Student: How does an antibody grip a site where small greasy patches sit among charged side chains and exposed backbone? The target is a MIP18 family-like domain-containing protein from unclassified Candidatus Omnitrophota.

The target sequence is: MPTREEVIEAVKQVYDPEIPVNVYDLGLIYEINVQGQKVVLKMTLTSQGCPSARELPDMVRTRIAVLPNVQDVDVQLVWDPAWNPSMISPQGKQILKLEDEY

The starting antibody Fv is: VH: EVKLVESGGGLVKPGGSLKLSCTASGITLSNNAMSWVRQIPEKRLEWVASIYTSGSIYYPDSVKGRFTISRDNVRNILYLQMSSLRSEDTALYYCARDAFLNYWGQGTLVTVSS VL: DIVMTQAAFSNPVTLGTSASISCRSTKSITSGYNGDNLYWYLQKPGQSPQLLIYQNTNRYSGVPDRFSSSGSGTDFTLRISRVEAEDVGVYYCAQGTGTPYTFGGGTKLEIK

Tutor: It has to cover the greasy patches while giving buried polar groups partners. All structures here are modeled, so every effect on binding is a prediction, not a measurement. Numbering runs sequentially along each chain. HC and LC mark the antibody's heavy and light chains, and unmarked residues are the target's.

Student: In the light chain's first loop, LC Y33 lies against Y15 and P20, while LC N34 touches Y15 and M59 and hydrogen-bonds to the Y15 backbone. What do LC Y33L and LC N34W do?

Tutor: They give a large predicted loss, so the start remains the template, our best design so far. No reliable pose emerges. Tryptophan may be too bulky to replace that backbone bond, or leucine may cover the patch poorly.

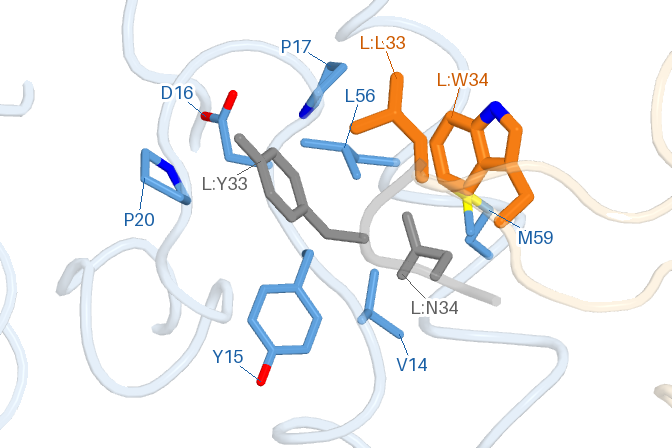
LC N34W and LC Y33L near Y15, P20 and M59, with old side chains gray, new ones orange and target residues blue. In every panel, a dashed line is a polar contact in that particular model; the text follows the consensus of the predictions, so the two can differ.

Student: HC A33 grazes R61, and HC A99 rests on T62. What about HC A33M with HC A99L?

Tutor: The pair is expected to reduce affinity sharply, and the binding mode becomes uncertain. Both replacements add bulk beside the target helix, so crowding is plausible.

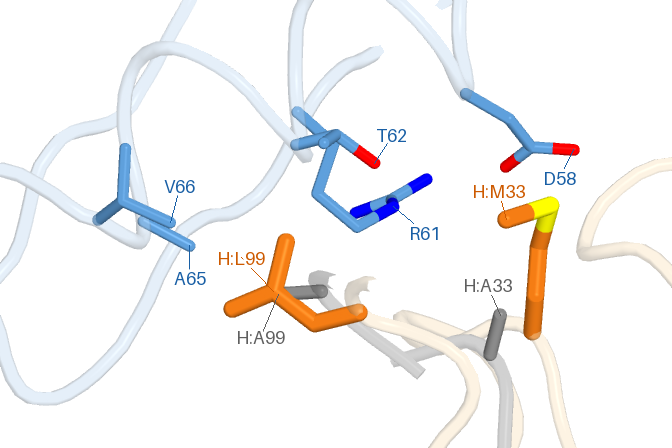
HC A99L and HC A33M near D58, R61 and T62.

Student: The next trial combines HC A33S, beside R61, with HC F100Y, whose original ring contacts T62, R63 and V66.

Tutor: It outperforms in silico and becomes the template. HC S33 hydrogen-bonds to D58, and HC Y100 keeps the ring's contacts. Adding hydroxyls with little extra bulk probably suits this partly polar helix, though neither replacement can take sole credit.

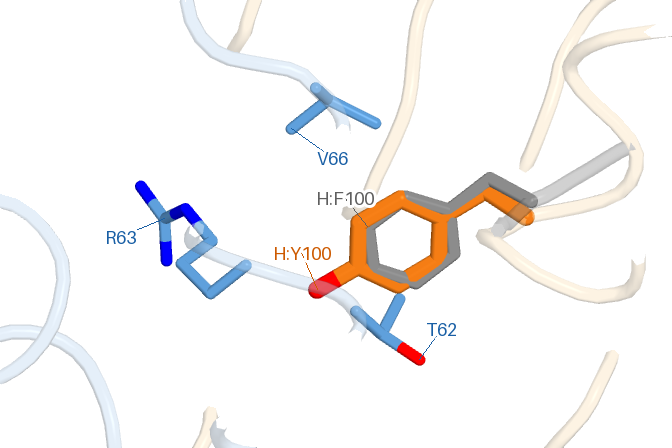
HC F100Y beside T62, R63 and V66.

Student: LC Y54, in the framework, covers R63 and V66, and LC N58 just brushes R63. How do LC Y54I and LC N58Q fare?

Tutor: That is a predicted loss, and the template stands. LC Q58 gains a hydrogen bond to R63, but LC I54 reaches only V66. An exposed bond may not make up for a ring lying against the arginine.

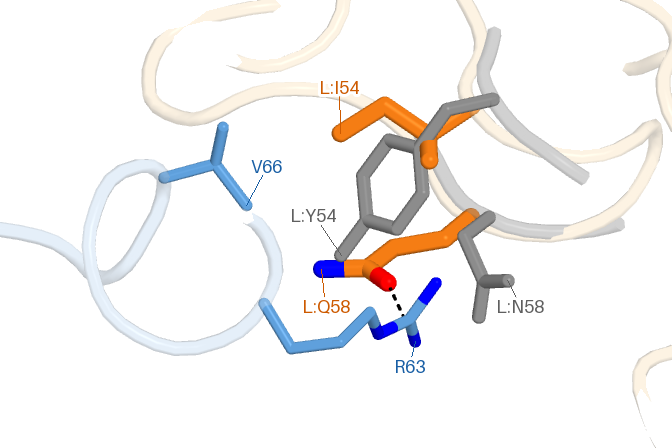
LC Y54I and LC N58Q beside R63 and V66.

Student: HC Y52 leans on D58, and LC S61 on P68. What happens with HC Y52Q and LC S61L?

Tutor: Predicted affinity is essentially unchanged, so neither is kept. HC Q52 hardly reaches D58, LC L61 still meets P68, and other heavy-chain contacts reshuffle. These positions may be tolerant, or the effects may cancel.

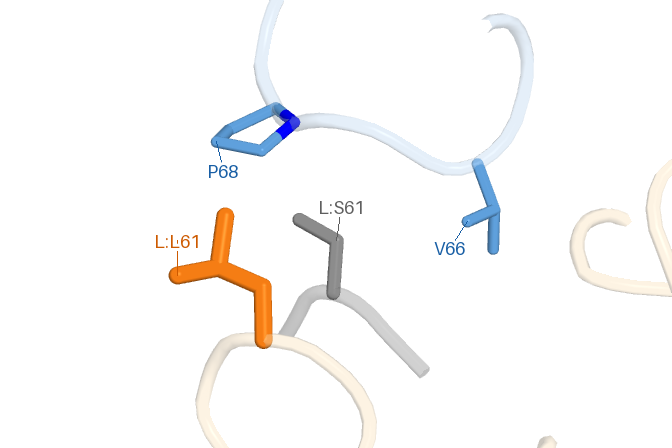
LC S61L near V66 and P68.

Student: HC R97 hydrogen-bonds to the Q71 backbone. Suppose HC R97K accompanies LC Y54F, at the ring covering R63 and V66?

Tutor: The variant underperforms badly in silico and is dropped. LC F54 keeps those contacts, but HC K97 loses the backbone bond and sits near the like-charged R61. HC T28 and HC N32 also lose bonds to D72. Lysine is the likelier culprit, although the missing hydroxyl could contribute.

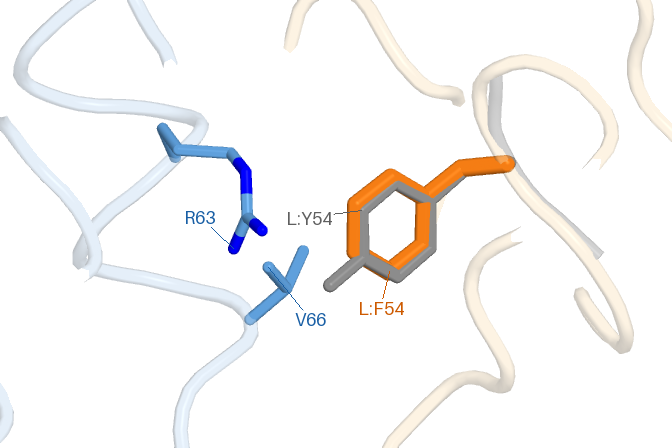
LC Y54F beside R63 and V66.

Student: HC G26 bonds to Q71 through its backbone, and HC A99 sits on T62. What about HC G26P with HC A99G?

Tutor: This is expected to enhance affinity, and both enter the template. HC P26 and HC I27 lie against Q71, and HC N31 gains contacts with D72 and V73. HC G99 only skims the helix, and some hydrogen bonds to R61 and D58 disappear. Proline may steady its loop, while glycine may let the antibody settle differently.

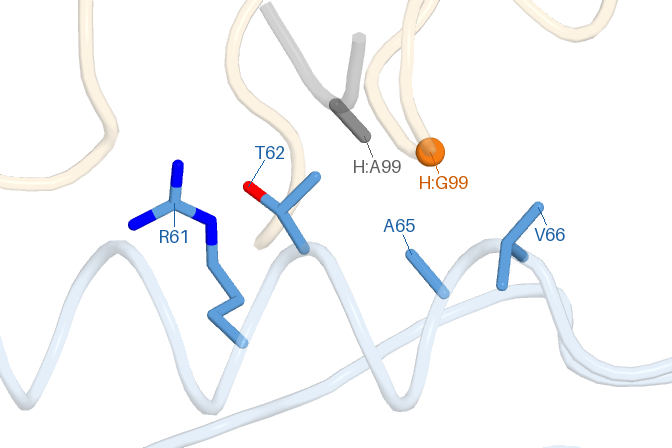
HC A99G near T62, A65 and V66.

Student: HC R97 now bonds to the backbone of A65, V70 and Q71, and LC Y33 covers Y15, I19 and P20. How does HC R97K do with LC Y33W?

Tutor: The predicted loss is large, and the template is retained. LC W33 keeps the same partners, but HC K97 loses those bonds, and contacts from the heavy chain's first loop to Q71 and D72 fall away. Both lysine trials suggest that arginine's broad guanidinium group bridges backbone carbonyls in a way that a single amine cannot.

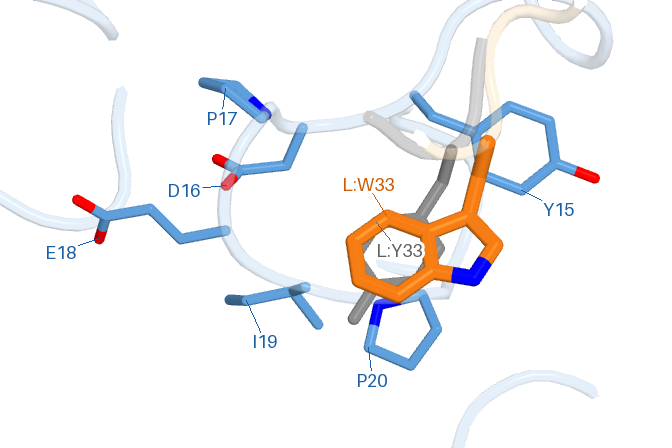
LC Y33W beside Y15, I19 and P20.

Student: HC G99 skims T62, A65 and V66, and HC Y100 contacts T62, R63 and V66. What if HC G99A and HC Y100F restore the originals?

Tutor: The reversal underperforms in silico, so glycine and tyrosine stay. HC A99 meets T62 again and the ring keeps its partners, but HC T28 and HC N31 lose contacts with D72. The methyl may shift the fit, or the hydroxyl may matter in ways the contacts don't reveal.

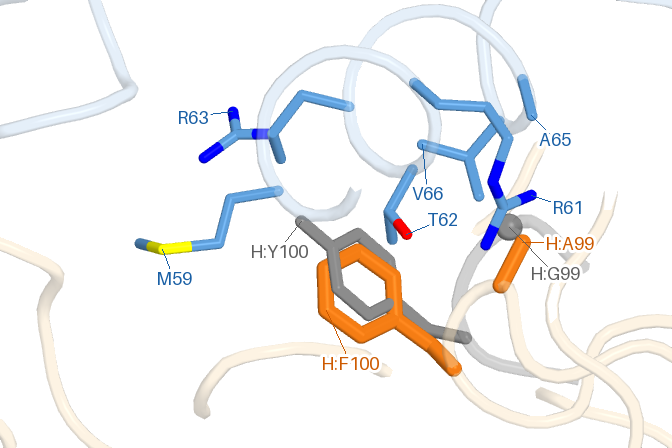
HC Y100F and HC G99A near T62, R63 and V66.

Student: And HC G99F, at that spot by the helix, with LC Y33K, at the ring over Y15, I19 and P20?

Tutor: They are expected to reduce affinity greatly and are discarded. Without a trustworthy pose, I can only infer that phenylalanine lacks room or that lysine suits the nonpolar patch poorly.

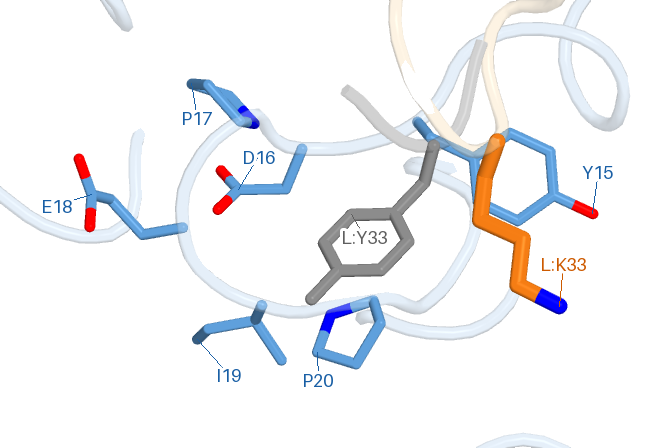
LC Y33K near Y15, I19 and P20.

Student: HC D98 forms a salt bridge with R61, hydrogen-bonds to T62 and touches A65. What does HC D98R do alongside LC Y54R, over R63 and V66?

Tutor: A steep predicted loss leaves the template in place, and the pose is unresolved. Each replacement would put positive charge near a target arginine, so repulsion is a reasonable guess.

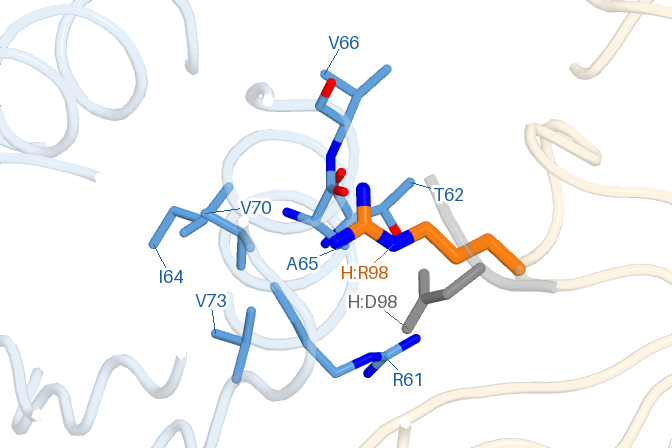
HC D98R near R61, T62 and A65, with the variant laid onto the earlier design's pose.

Student: HC T28 bonds to D72 through both backbone and side chain, while HC G99 lightly touches the helix. How about HC T28S and HC G99K?

Tutor: This pair falls far short in silico, with no dependable pose, and is set aside. Serine keeps a hydroxyl, so I suspect the lysine. Leucine, phenylalanine and lysine at HC 99 all accompany large losses, which suggests limited space, though each comes with another replacement.

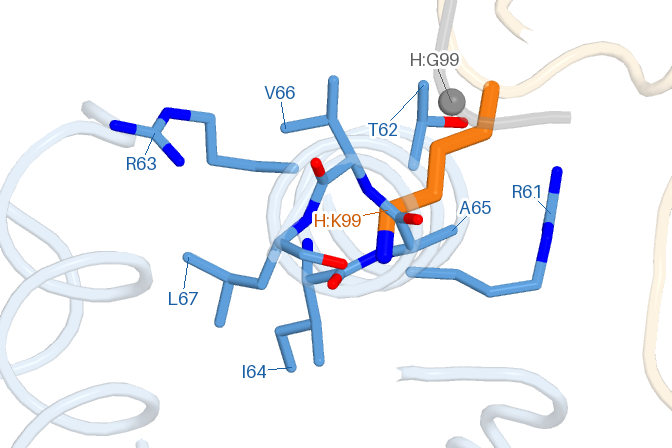
HC G99K near R61, T62 and A65, with the variant laid onto the earlier design's pose.

Student: HC Y100 lies across T62, R63 and V66, and HC N102 bonds to the A65 backbone. What follows from HC Y100I and HC N102R?

Tutor: Affinity is expected to drop substantially, so neither carries forward. The model cannot place this variant with confidence. Isoleucine may lack the ring's reach, and arginine may be too long for asparagine's bond.

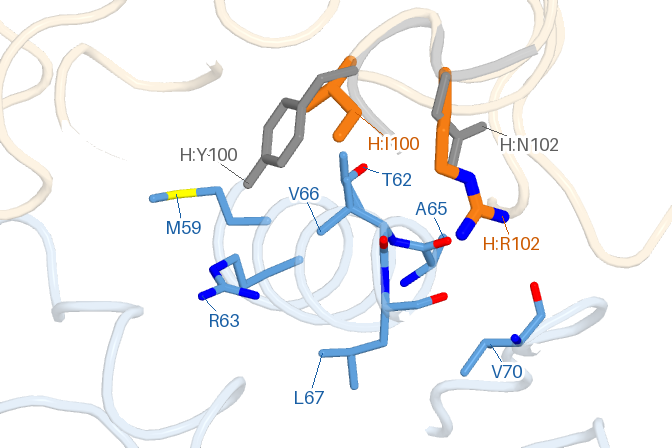
HC Y100I and HC N102R near T62, R63, A65 and V66, with the variant laid onto the earlier design's pose.

Student: HC P26 rests against Q71, and LC Y54 against R63 and V66. What about HC P26A with LC Y54K?

Tutor: They bring a large predicted loss and no clear pose, so the template holds. Lysine would trade a ring for a like charge beside R63, and alanine may loosen the heavy-chain loop.

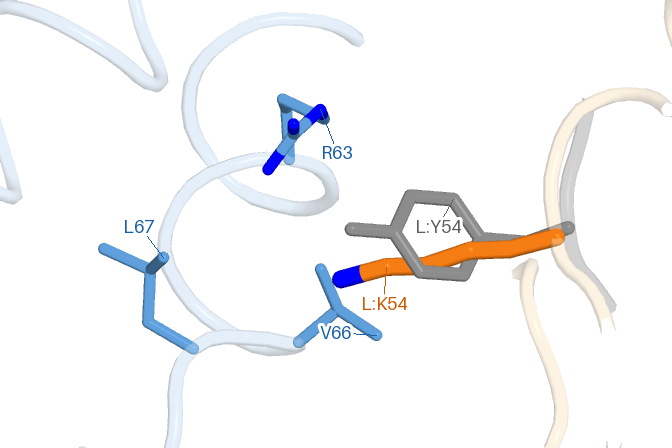
LC Y54K near R63 and V66, with the variant laid onto the earlier design's pose.

Student: In the light chain's third loop, neither LC T99 nor LC P100 makes steady contact. What do LC T99Y and LC P100S do?

Tutor: The result is a predicted gain, and both join the template. LC Y99 lies against E55 and D58 and hydrogen-bonds to D58, while LC S100 still has no steady partner. HC N31 gains a backbone bond with V73, although HC S33 loses a bond to R61. Tyrosine probably extends the interface, and serine may help by freeing the loop.

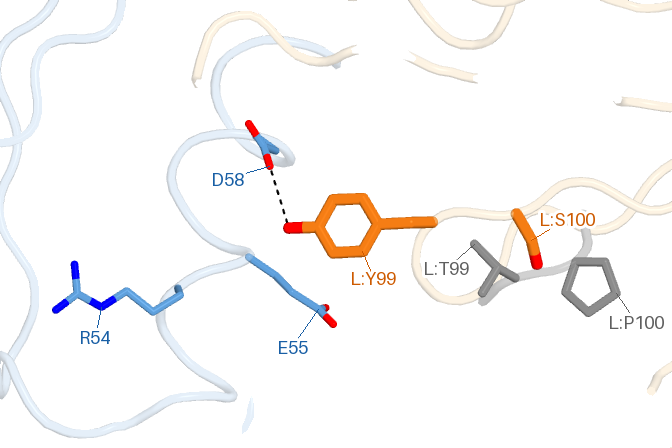
LC T99Y and LC P100S near R54, E55 and D58, with the old binder laid onto the new pose.

Student: Which design comes out best overall?

Tutor: That last one, carrying HC G26P, HC A33S, HC A99G, HC F100Y, LC T99Y and LC P100S. It far outperforms the start in silico, with a confidently modeled interface.

Its sequence is: VH: EVKLVESGGGLVKPGGSLKLSCTASPITLSNNSMSWVRQIPEKRLEWVASIYTSGSIYYPDSVKGRFTISRDNVRNILYLQMSSLRSEDTALYYCARDGYLNYWGQGTLVTVSS VL: DIVMTQAAFSNPVTLGTSASISCRSTKSITSGYNGDNLYWYLQKPGQSPQLLIYQNTNRYSGVPDRFSSSGSGTDFTLRISRVEAEDVGVYYCAQGTGYSYTFGGGTKLEIK

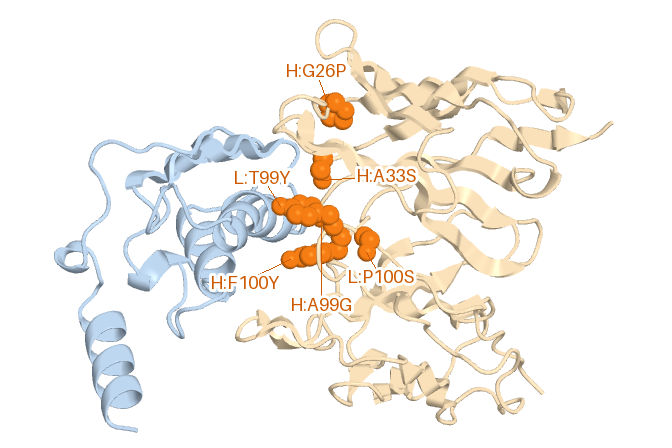
The final complex, with the target pale blue, the binder pale orange and side chains that differ from the start as orange spheres.

Student: So what does this target want from a binder?

Tutor: The predictions favor aromatic rings at LC 33 over Y15, I19 and P20, at LC 54 and HC 100 over R63 and V66, and at LC 99, where tyrosine also bonds to D58. They favor arginine at HC 97 for the backbone of A65, V70 and Q71, with short polar partners elsewhere: HC D98 for T62, HC N102 for A65 and LC N34 for Y15. Along Q71 to D74, they favor HC P26 followed by the hydrogen-bonding HC T28, HC N31 and HC N32.

Since the replacements come in pairs, these preferences are inferences. The predictions argue for keeping HC 33 and HC 99 small, and against lysine at HC 97, stripping rings from the nonpolar patches, or adding positive charge beside R61 and R63.